# Editing a minibinder against a metallo-beta-lactamase domain

The starting design was a 71-residue minibinder that set two helices and a loop against a bacterial metallo-beta-lactamase domain-containing protein. All structures and outcomes here were computed, and none was measured in an experiment.

Target sequence: MKIEKIVNKIAQENTYLLSNSTSHLIIDPGSDSSALLERLKITDKTISAILLTHAHFDHIIGLNELRKHFPDVPIYLHSAEKEWMKNPKLNASFFFLGTAVTGPEADYFYEINQFYDIDAFKFQVLETPGHSIGGVSLLFKLENESFVFSGDALFKNAIGRWDLPTGNQAQLLKSIREQLFTLDENTQVFPGHGPKTSIGTEKQNNPFFQ

Starting binder: SMEDEFDEILGKLMQLSADDSKHNEILKDIDDFIEEYKDSKDPITKDGVRVMRIFKKQLKKVRKNKRKKKQ

The predicted pose of the binder on its target:
Amino acid sequence: MKIEKIVNKIAQENTYLLSNSTSHLIIDPGSDSSALLERLKITDKTISAILLTHAHFDHIIGLNELRKHFPDVPIYLHSAEKEWMKNPKLNASFFFLGTAVTGPEADYFYEINQFYDIDAFKFQVLETPGHSIGGVSLLFKLENESFVFSGDALFKNAIGRWDLPTGNQAQLLKSIREQLFTLDENTQVFPGHGPKTSIGTEKQNNPFFQ
Amino acid sequence: SMEDEFDEILGKLMQLSADDSKHNEILKDIDDFIEEYKDSKDPITKDGVRVMRIFKKQLKKVRKNKRKKKQ
Repeated sequence: MKIEKIVNKIAQENTYLLSNSTSHLIIDPGSDSSALLERLKITDKTISAILLTHAHFDHIIGLNELRKHFPDVPIYLHSAEKEWMKNPKLNASFFFLGTAVTGPEADYFYEINQFYDIDAFKFQVLETPGHSIGGVSLLFKLENESFVFSGDALFKNAIGRWDLPTGNQAQLLKSIREQLFTLDENTQVFPGHGPKTSIGTEKQNNPFFQ
Repeated sequence: SMEDEFDEILGKLMQLSADDSKHNEILKDIDDFIEEYKDSKDPITKDGVRVMRIFKKQLKKVRKNKRKKKQ
């Protein structure tokens, strides 16, 4: 399985493109839709799903363009953020950009107690609220390695901000301790912003947990 | 460009750090942005400056609350 990162211009947001032999998953499609579409054209693989870690504007702003090109690809989101697709105050586009960002309705809402197998992409959804009320982290376990897409819960040497609507610092710290720091220390962390890290590195060095 | 500079600061603001030197660095970036663009007549640039002033206030508030809670 291959992981490609696209660093988008707006908010320096990370989109992740996961690939196996037949298919793609797209995680948190950001502002630079043309870069993502170019990579998809090169491989000519099917797109199995779009997975959202949360519905802030910078993580959803690419959805309309993707829906236009791939109308049948399902979008997954936590149900607590269902209304954020059409609410620029909740998705924070109004605050940060001064204009509304909207997206299509999600097709499916994550079931938290379920392991997912979508075209041989096997992952688990961890609830990691606190940056937003419906924030999730997507855990992929392979035979010899694991990785987690933490969205805006955990970053290298940082955590998500908790001062936007539905944000809660105590909740975020609890989410990280209970859902992320309990993972294998070699688990790679692919955050919504900034460079990748590991659970072990952040347990040792993250200033919010020292 | 103004938009590129805005977007870089916005990316930094999405990541909160316990490190006061990091917060000071972001505050300096905001102040430099405001100083560079404060006299622009362009509506998009004027709105960018307005939003940066709001970010500055919010970042100072977050820094103050963090010190009280003994992060």

On the binder's first helix, Asp4 and Asp7 met the target's Lys9, while Leu10 and Met14 lay against its Ala11 and Phe96. In the following loop, Gln15 touched target Phe155 and His193, Leu16 formed a backbone hydrogen bond with target Ile159, and Ala18 rested on target Pro207 and Phe208. The binder's third helix gathered Ile54, Phe55 and Gln58 around target Phe95.

Each step edited the best design so far, called the reference, and was compared with it.

## Step 1: Met14→Leu

Against the starting design, Met14→Leu was predicted to make a poorer binder. Methionine had reached target Ala11, Phe57, Phe96 and His193. A shorter, branched leucine may have fitted this largely aromatic patch less well, but the variant could not be placed reliably. Met14 stayed.

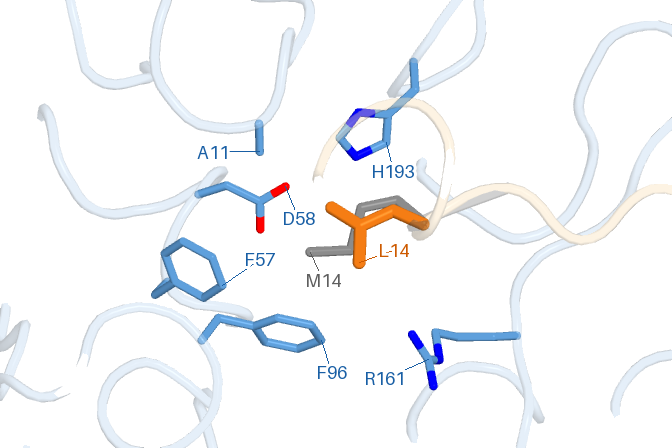
Met14→Leu near target Phe57, Phe96 and His193, with the old side chain gray, the new one orange and target residues blue. The close-ups each come from a single predicted structure, whose polar contacts are dashed; some don't hold up in repeat predictions, and the text doesn't count them.

## Step 2: Asp7→Asn

The Asp7→Asn variant gained predicted affinity. Aspartate had touched only target Lys9, whereas asparagine also reached Ile10 and hydrogen-bonded to the backbone of Ala11. An amide can donate a hydrogen bond where a carboxylate cannot, which may suit this target loop. The variant became the reference.

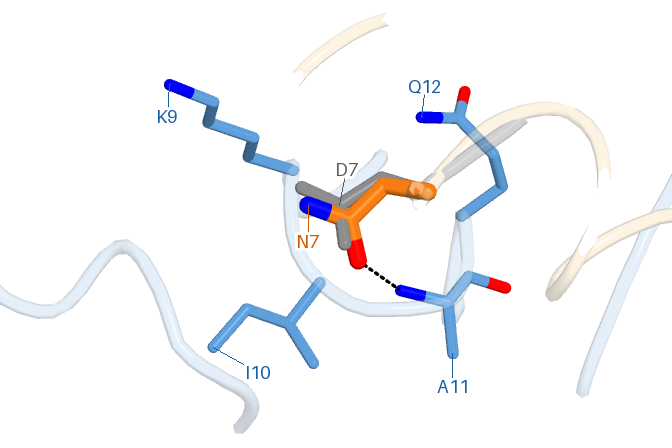
Asp7→Asn beside target Lys9, Ile10 and Ala11.

## Step 3: Leu10→Glu and Gln15→Ala

With Leu10→Glu and Gln15→Ala, the binder was expected to bind far worse, and no dependable pose emerged. One edit put a charge where leucine had covered nonpolar target Ala11 and Phe96. The other trimmed the side chain lying on target Phe155 and His193. Either could have been costly, and both were dropped.

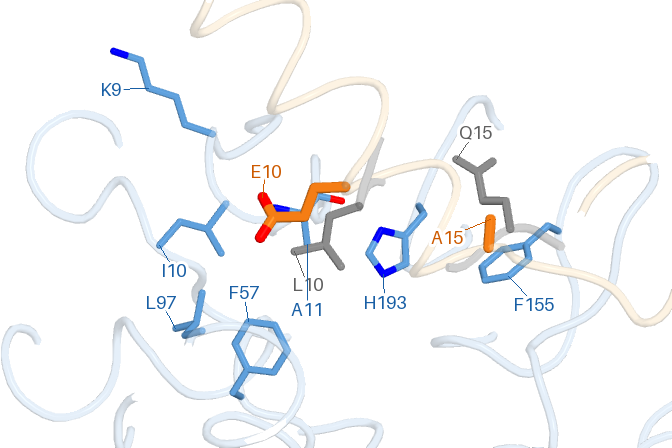
Leu10→Glu and Gln15→Ala with target Ala11, Phe57, Phe155 and His193.

## Step 4: Leu13→Val

Predicted affinity following Leu13→Val turned out lower. In the reference, leucine only grazed target Arg161. Valine made a backbone hydrogen bond to that arginine, but binder Asn7 lost its bond to target Ala11. Valine is less suited to helices and may have disturbed the first one. Leu13 was retained.

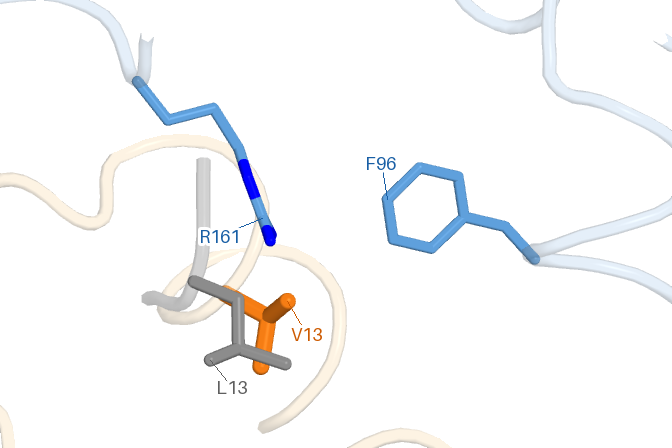
Leu13→Val near target Phe96 and Arg161.

## Step 5: Met14→Leu

For the binder now carrying Asn7, Met14→Leu was modelled as neutral and was not adopted. Leucine kept contact with target Phe96 and His193 but missed Phe57. The contrast with step 1 suggests that an edit's cost can depend on the rest of the binder.

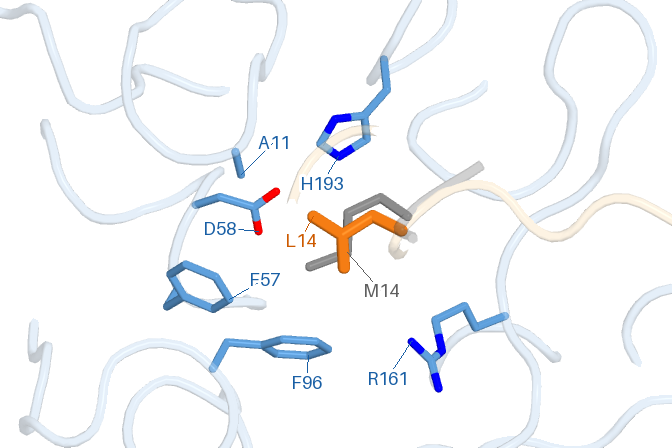
Met14→Leu among target Ala11, Phe57, Phe96 and His193.

## Step 6: Glu3→Asn

Glu3→Asn was predicted to leave binding much as it was. Glutamate, near the start of the first helix, had brushed target Lys9, and asparagine found no lasting contact. Binder Asp4 also lost its salt bridge to that lysine, so the charge pair probably contributed little. The reference stood.

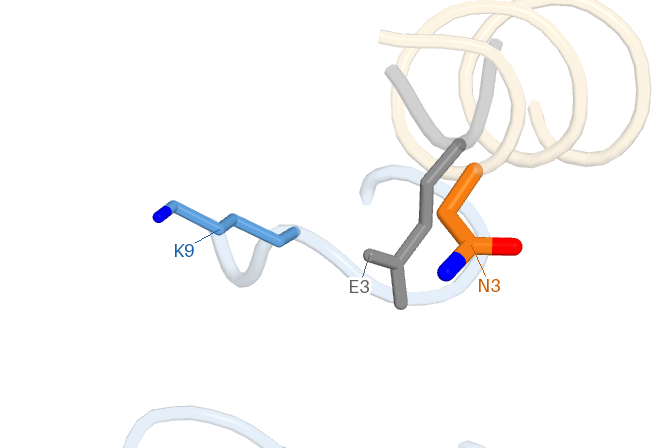
Glu3→Asn beside target Lys9.

## Step 7: Gln15→Ile and Phe55→Gln

The variant with Gln15→Ile and Phe55→Gln gained a great deal of predicted affinity. Isoleucine offered target Phe155 and His193 a more hydrophobic partner than glutamine had. On the third helix, Gln55 kept phenylalanine's contacts with target Phe95 and Phe96 and added a hydrogen bond to the Phe95 backbone.

Elsewhere, binder Val62 met target Asp163, and binder Asn7 lost its bond to target Ala11. Either edit could have driven the gain, and both were carried forward.

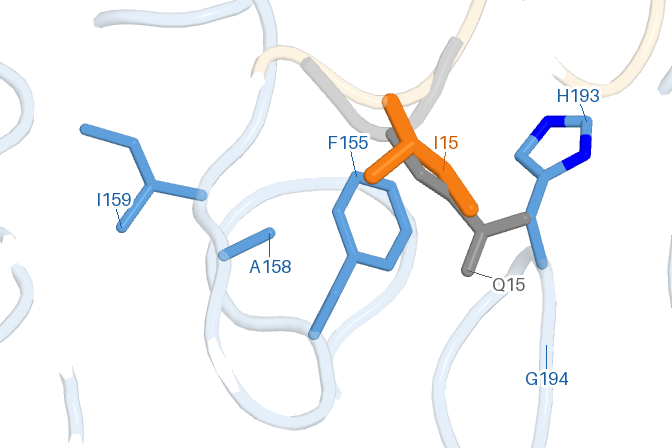
Gln15→Ile with target Phe155, Ile159 and His193.

## Step 8: Ala18→Met and Gln55→Ala

As for Ala18→Met with Gln55→Ala, the binder ended up binding worse in the prediction. Methionine lay on target Trp162 and Asp163, away from alanine's place on Pro207 and Phe208. Ala55 gave up glutamine's packing and hydrogen bond, and binder Gln58 lost a hydrogen bond to target Asp163. These losses may have outweighed the new contacts, and the pair was discarded.

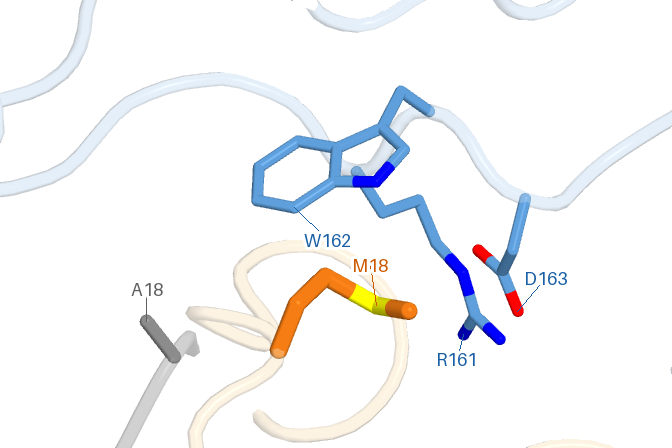
Ala18→Met near target Arg161, Trp162 and Asp163, with the old binder laid onto the new pose.

## Step 9: Asn7→Thr and Gly11→Trp

Computed affinity after Asn7→Thr and Gly11→Trp was far lower. Asn7 had rested on target Lys9 and Ile10, and Gly11 had just skimmed target Ala11 and Gln12. Tryptophan may have been too bulky for that spot, but without a trustworthy pose the cause remained open. Neither edit was kept.

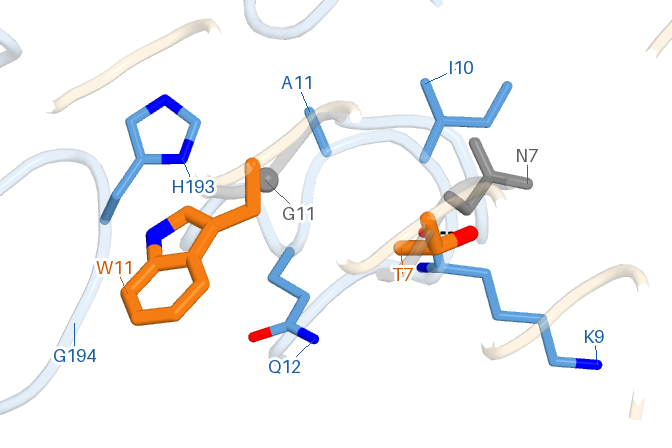
Asn7→Thr and Gly11→Trp with target Lys9, Ile10, Ala11 and Gln12.

## Step 10: Leu16→Ile and Gln55→Ile

Together, Leu16→Ile and Gln55→Ile were neutral for predicted binding. Ile16 preserved the backbone bond to target Ile159 and added contacts with Gly160 and Phe208. Ile55 still covered target Phe95 and Phe96 but lacked glutamine's hydrogen bond, and binder Gln58 lost its bond to target Asp163. Extra packing may have offset the missing bonds. The reference did not change.

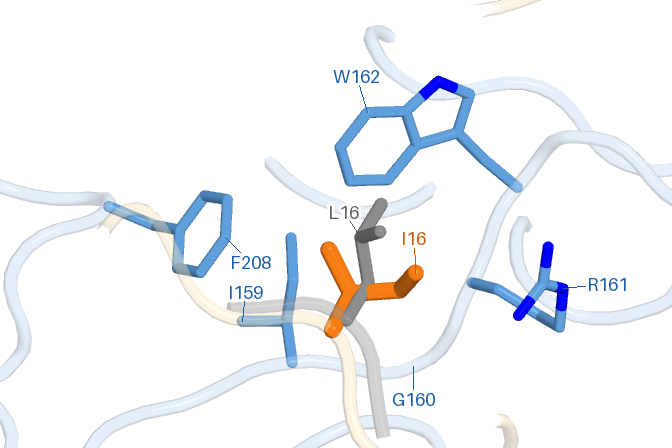
Leu16→Ile among target Ile159, Gly160, Trp162 and Phe208.

## Step 11: Ala18→Leu

Against the reference, Ala18→Leu was predicted to give a comparable binder. Leucine kept alanine's contact with target Phe208 but not Pro207, and binder Met14 slipped off target Phe57. More bulk at this loop position seemed to add nothing, so alanine stayed.

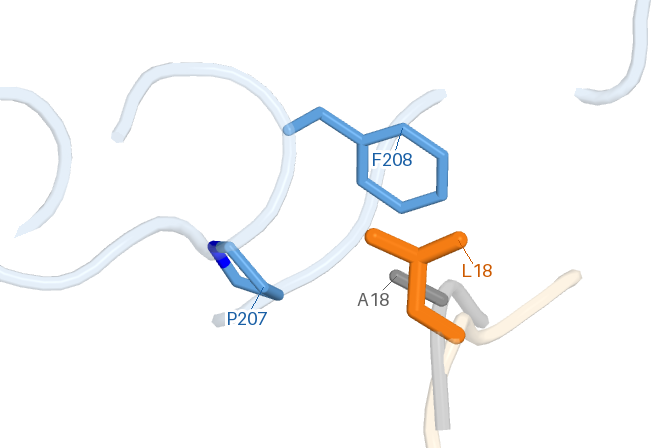
Ala18→Leu beside target Pro207 and Phe208.

## Step 12: Ala18→Phe and Gln58→Met

The Ala18→Phe and Gln58→Met variant lost predicted affinity and was set aside. Phe18 touched only target Phe208. Met58 lay against target Asp163, without glutamine's hydrogen bond to it or its contact with Phe95. Binder Gln55 exchanged packing on target Phe96 for a bond to Arg161, and binder Val62 parted from target Asp163. The loss could not be assigned to either edit alone.

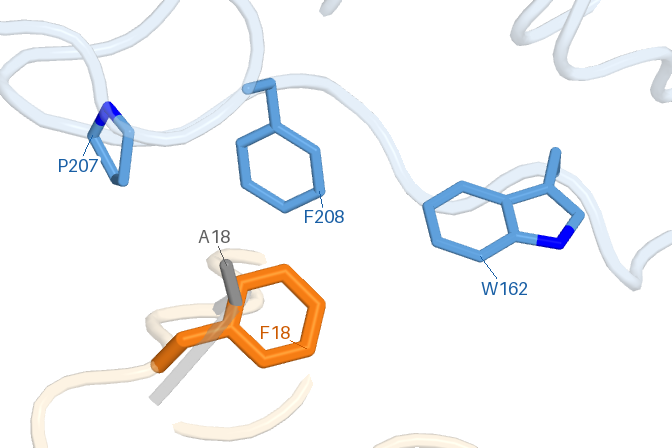
Ala18→Phe near target Trp162, Pro207 and Phe208.

## Step 13: Gln58→Phe

With Gln58→Phe, the binder was expected to bind about as well as before. The ring lay on target Arg161 and Asp163, perhaps making up for glutamine's lost hydrogen bond. Binder Gln55 and Val62 changed contacts as in step 12, suggesting that those shifts alone did not explain the earlier loss. Gln58 remained.

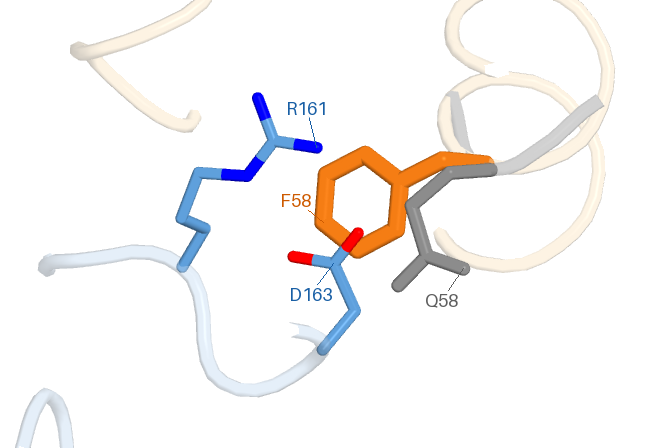
Gln58→Phe by target Arg161 and Asp163, with the old binder laid onto the new pose.

## Step 14: Val62→Leu and Asn65→Gln

Predicted affinity following Val62→Leu and Asn65→Gln turned out higher. Leucine touched target Asp163 as valine had, and neither residue at binder position 65 held a stable contact, so the contacts did not explain the gain. Both new residues favor helices more than their predecessors and may have steadied the third helix. This became the reference.

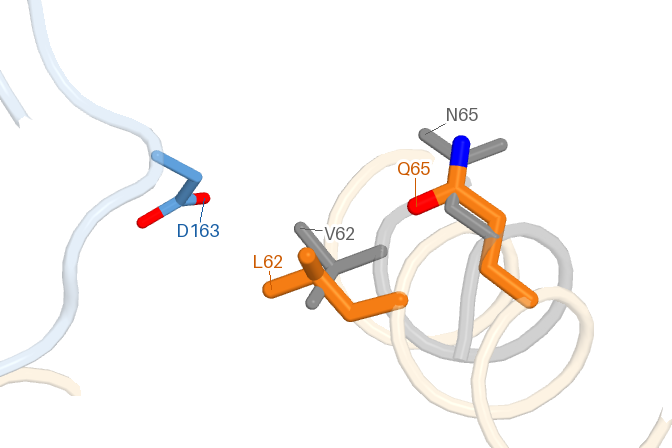
Val62→Leu and Asn65→Gln near target Asp163.

## Step 15: Asn7→Asp and Leu62→Ile

For this binder, Asn7→Asp with Leu62→Ile hindered modelled binding. Aspartate kept target Lys9 but lost Ile10, while isoleucine still touched target Asp163. This agreed with the preference for asparagine in step 2, though returning a beta-branched residue to position 62 may also have mattered. Both edits were dropped.

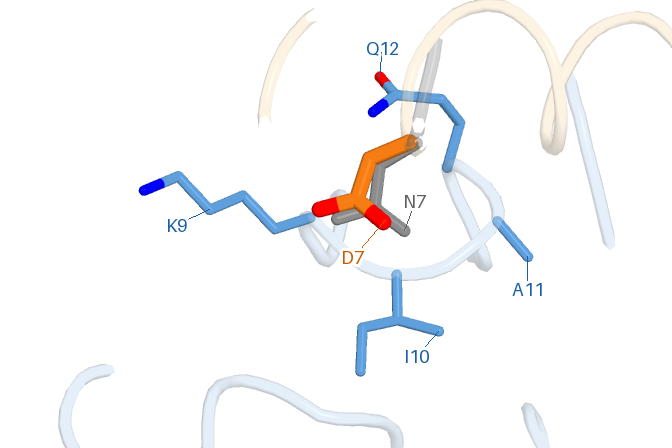
Asn7→Asp beside target Lys9, Ile10 and Ala11.

## Step 16: Lys66→Val

Lys66→Val was predicted to make a better binder than the reference. Lysine, late in the third helix, had no consistent partner. Valine settled against target Trp162 and Phe208, and binder Leu62 gained contact with target Arg161. A compact hydrophobic group probably suited the two aromatic side chains better than a flexible, charged one. The edit was carried forward.

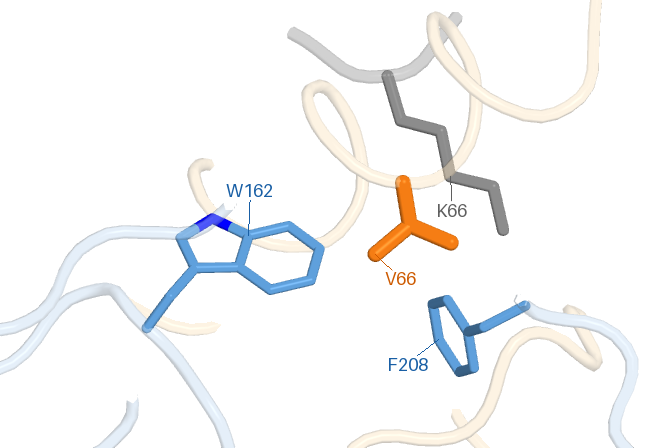
Lys66→Val with target Trp162 and Phe208.

## Step 17: Asn7→Tyr and Gln65→Met

The Asn7→Tyr and Gln65→Met variant roughly kept its predicted affinity. Tyrosine covered target Lys9 and Ile10 as asparagine had. Gln65 by now both touched and hydrogen-bonded to target Trp162, and methionine kept only the packing. Surface contact may have been enough at both positions. The reference was retained.

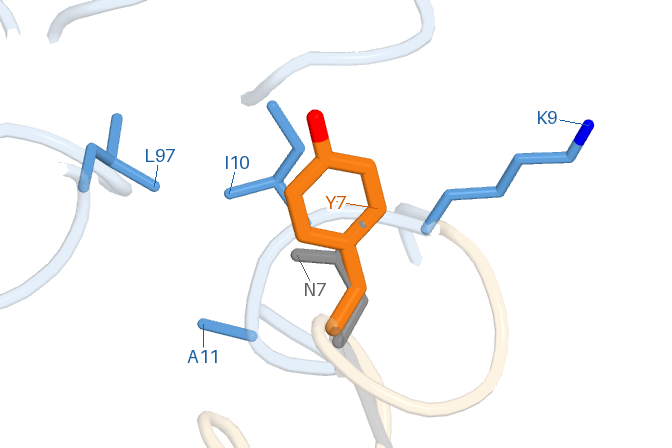
Asn7→Tyr near target Lys9, Ile10 and Leu97.

## Step 18: Met14→Val and Val66→Leu

As for Met14→Val with Val66→Leu, predicted binding ended up far worse. Val14 touched the same target residues as methionine, but Leu66 lost hold of target Trp162 and Phe208. Binder Leu16 also lost its backbone bond and packing with target Ile159, and binder Asn7 left target Ile10. The binder may have shifted to accommodate one or both edits, and neither was kept.

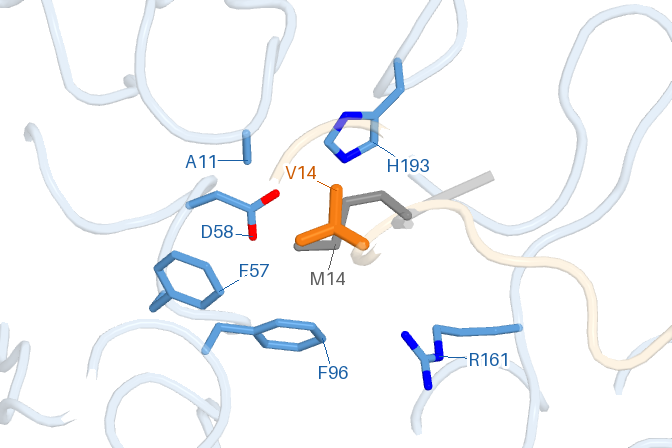
Met14→Val among target Ala11, Phe57, Phe96 and His193.

## The final design

The best design came from step 16 and was predicted to bind far better than the start. It carried Asp7→Asn, Gln15→Ile, Phe55→Gln, Val62→Leu, Asn65→Gln and Lys66→Val, and its interface was modelled with confidence.

Final binder: SMEDEFNEILGKLMILSADDSKHNEILKDIDDFIEEYKDSKDPITKDGVRVMRIQKKQLKKLRKQVRKKKQ

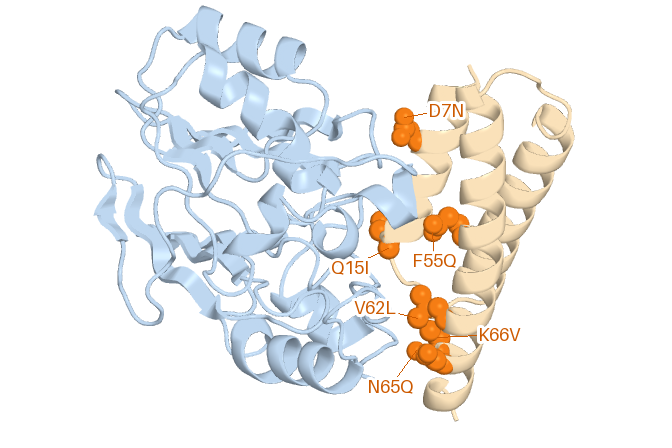
The final complex, with the target pale blue, the binder pale orange and side chains that differ from the start as orange spheres.

## What this target wants from a binder

The predictions favored hydrophobic side chains against the target's aromatic patches. Binder Leu10 and Met14 covered target Phe96, binder Ile15 lay on target Phe155 and His193, and binder Leu16 and Val66 shared target Trp162 and Phe208. The backbone at binder position 16 also paired with target Ile159, whether it carried leucine or isoleucine.

Around these contacts, the favored designs used neutral amides: Asn7 by target Lys9 and Ile10, Gln55 at the backbone of target Phe95, and Gln65 on target Trp162, with binder Leu62 nearby. Aromatic residues were tolerated at binder positions 7 and 58, and alanine was enough at 18.

The predictions argued against aspartate at binder position 7, valine at 13 and lysine at 66. More tentatively, since these edits came in pairs, they discouraged a charge at 10, bulk at 11, valine at 14, alanine at 15 or 55, and leucine at 66.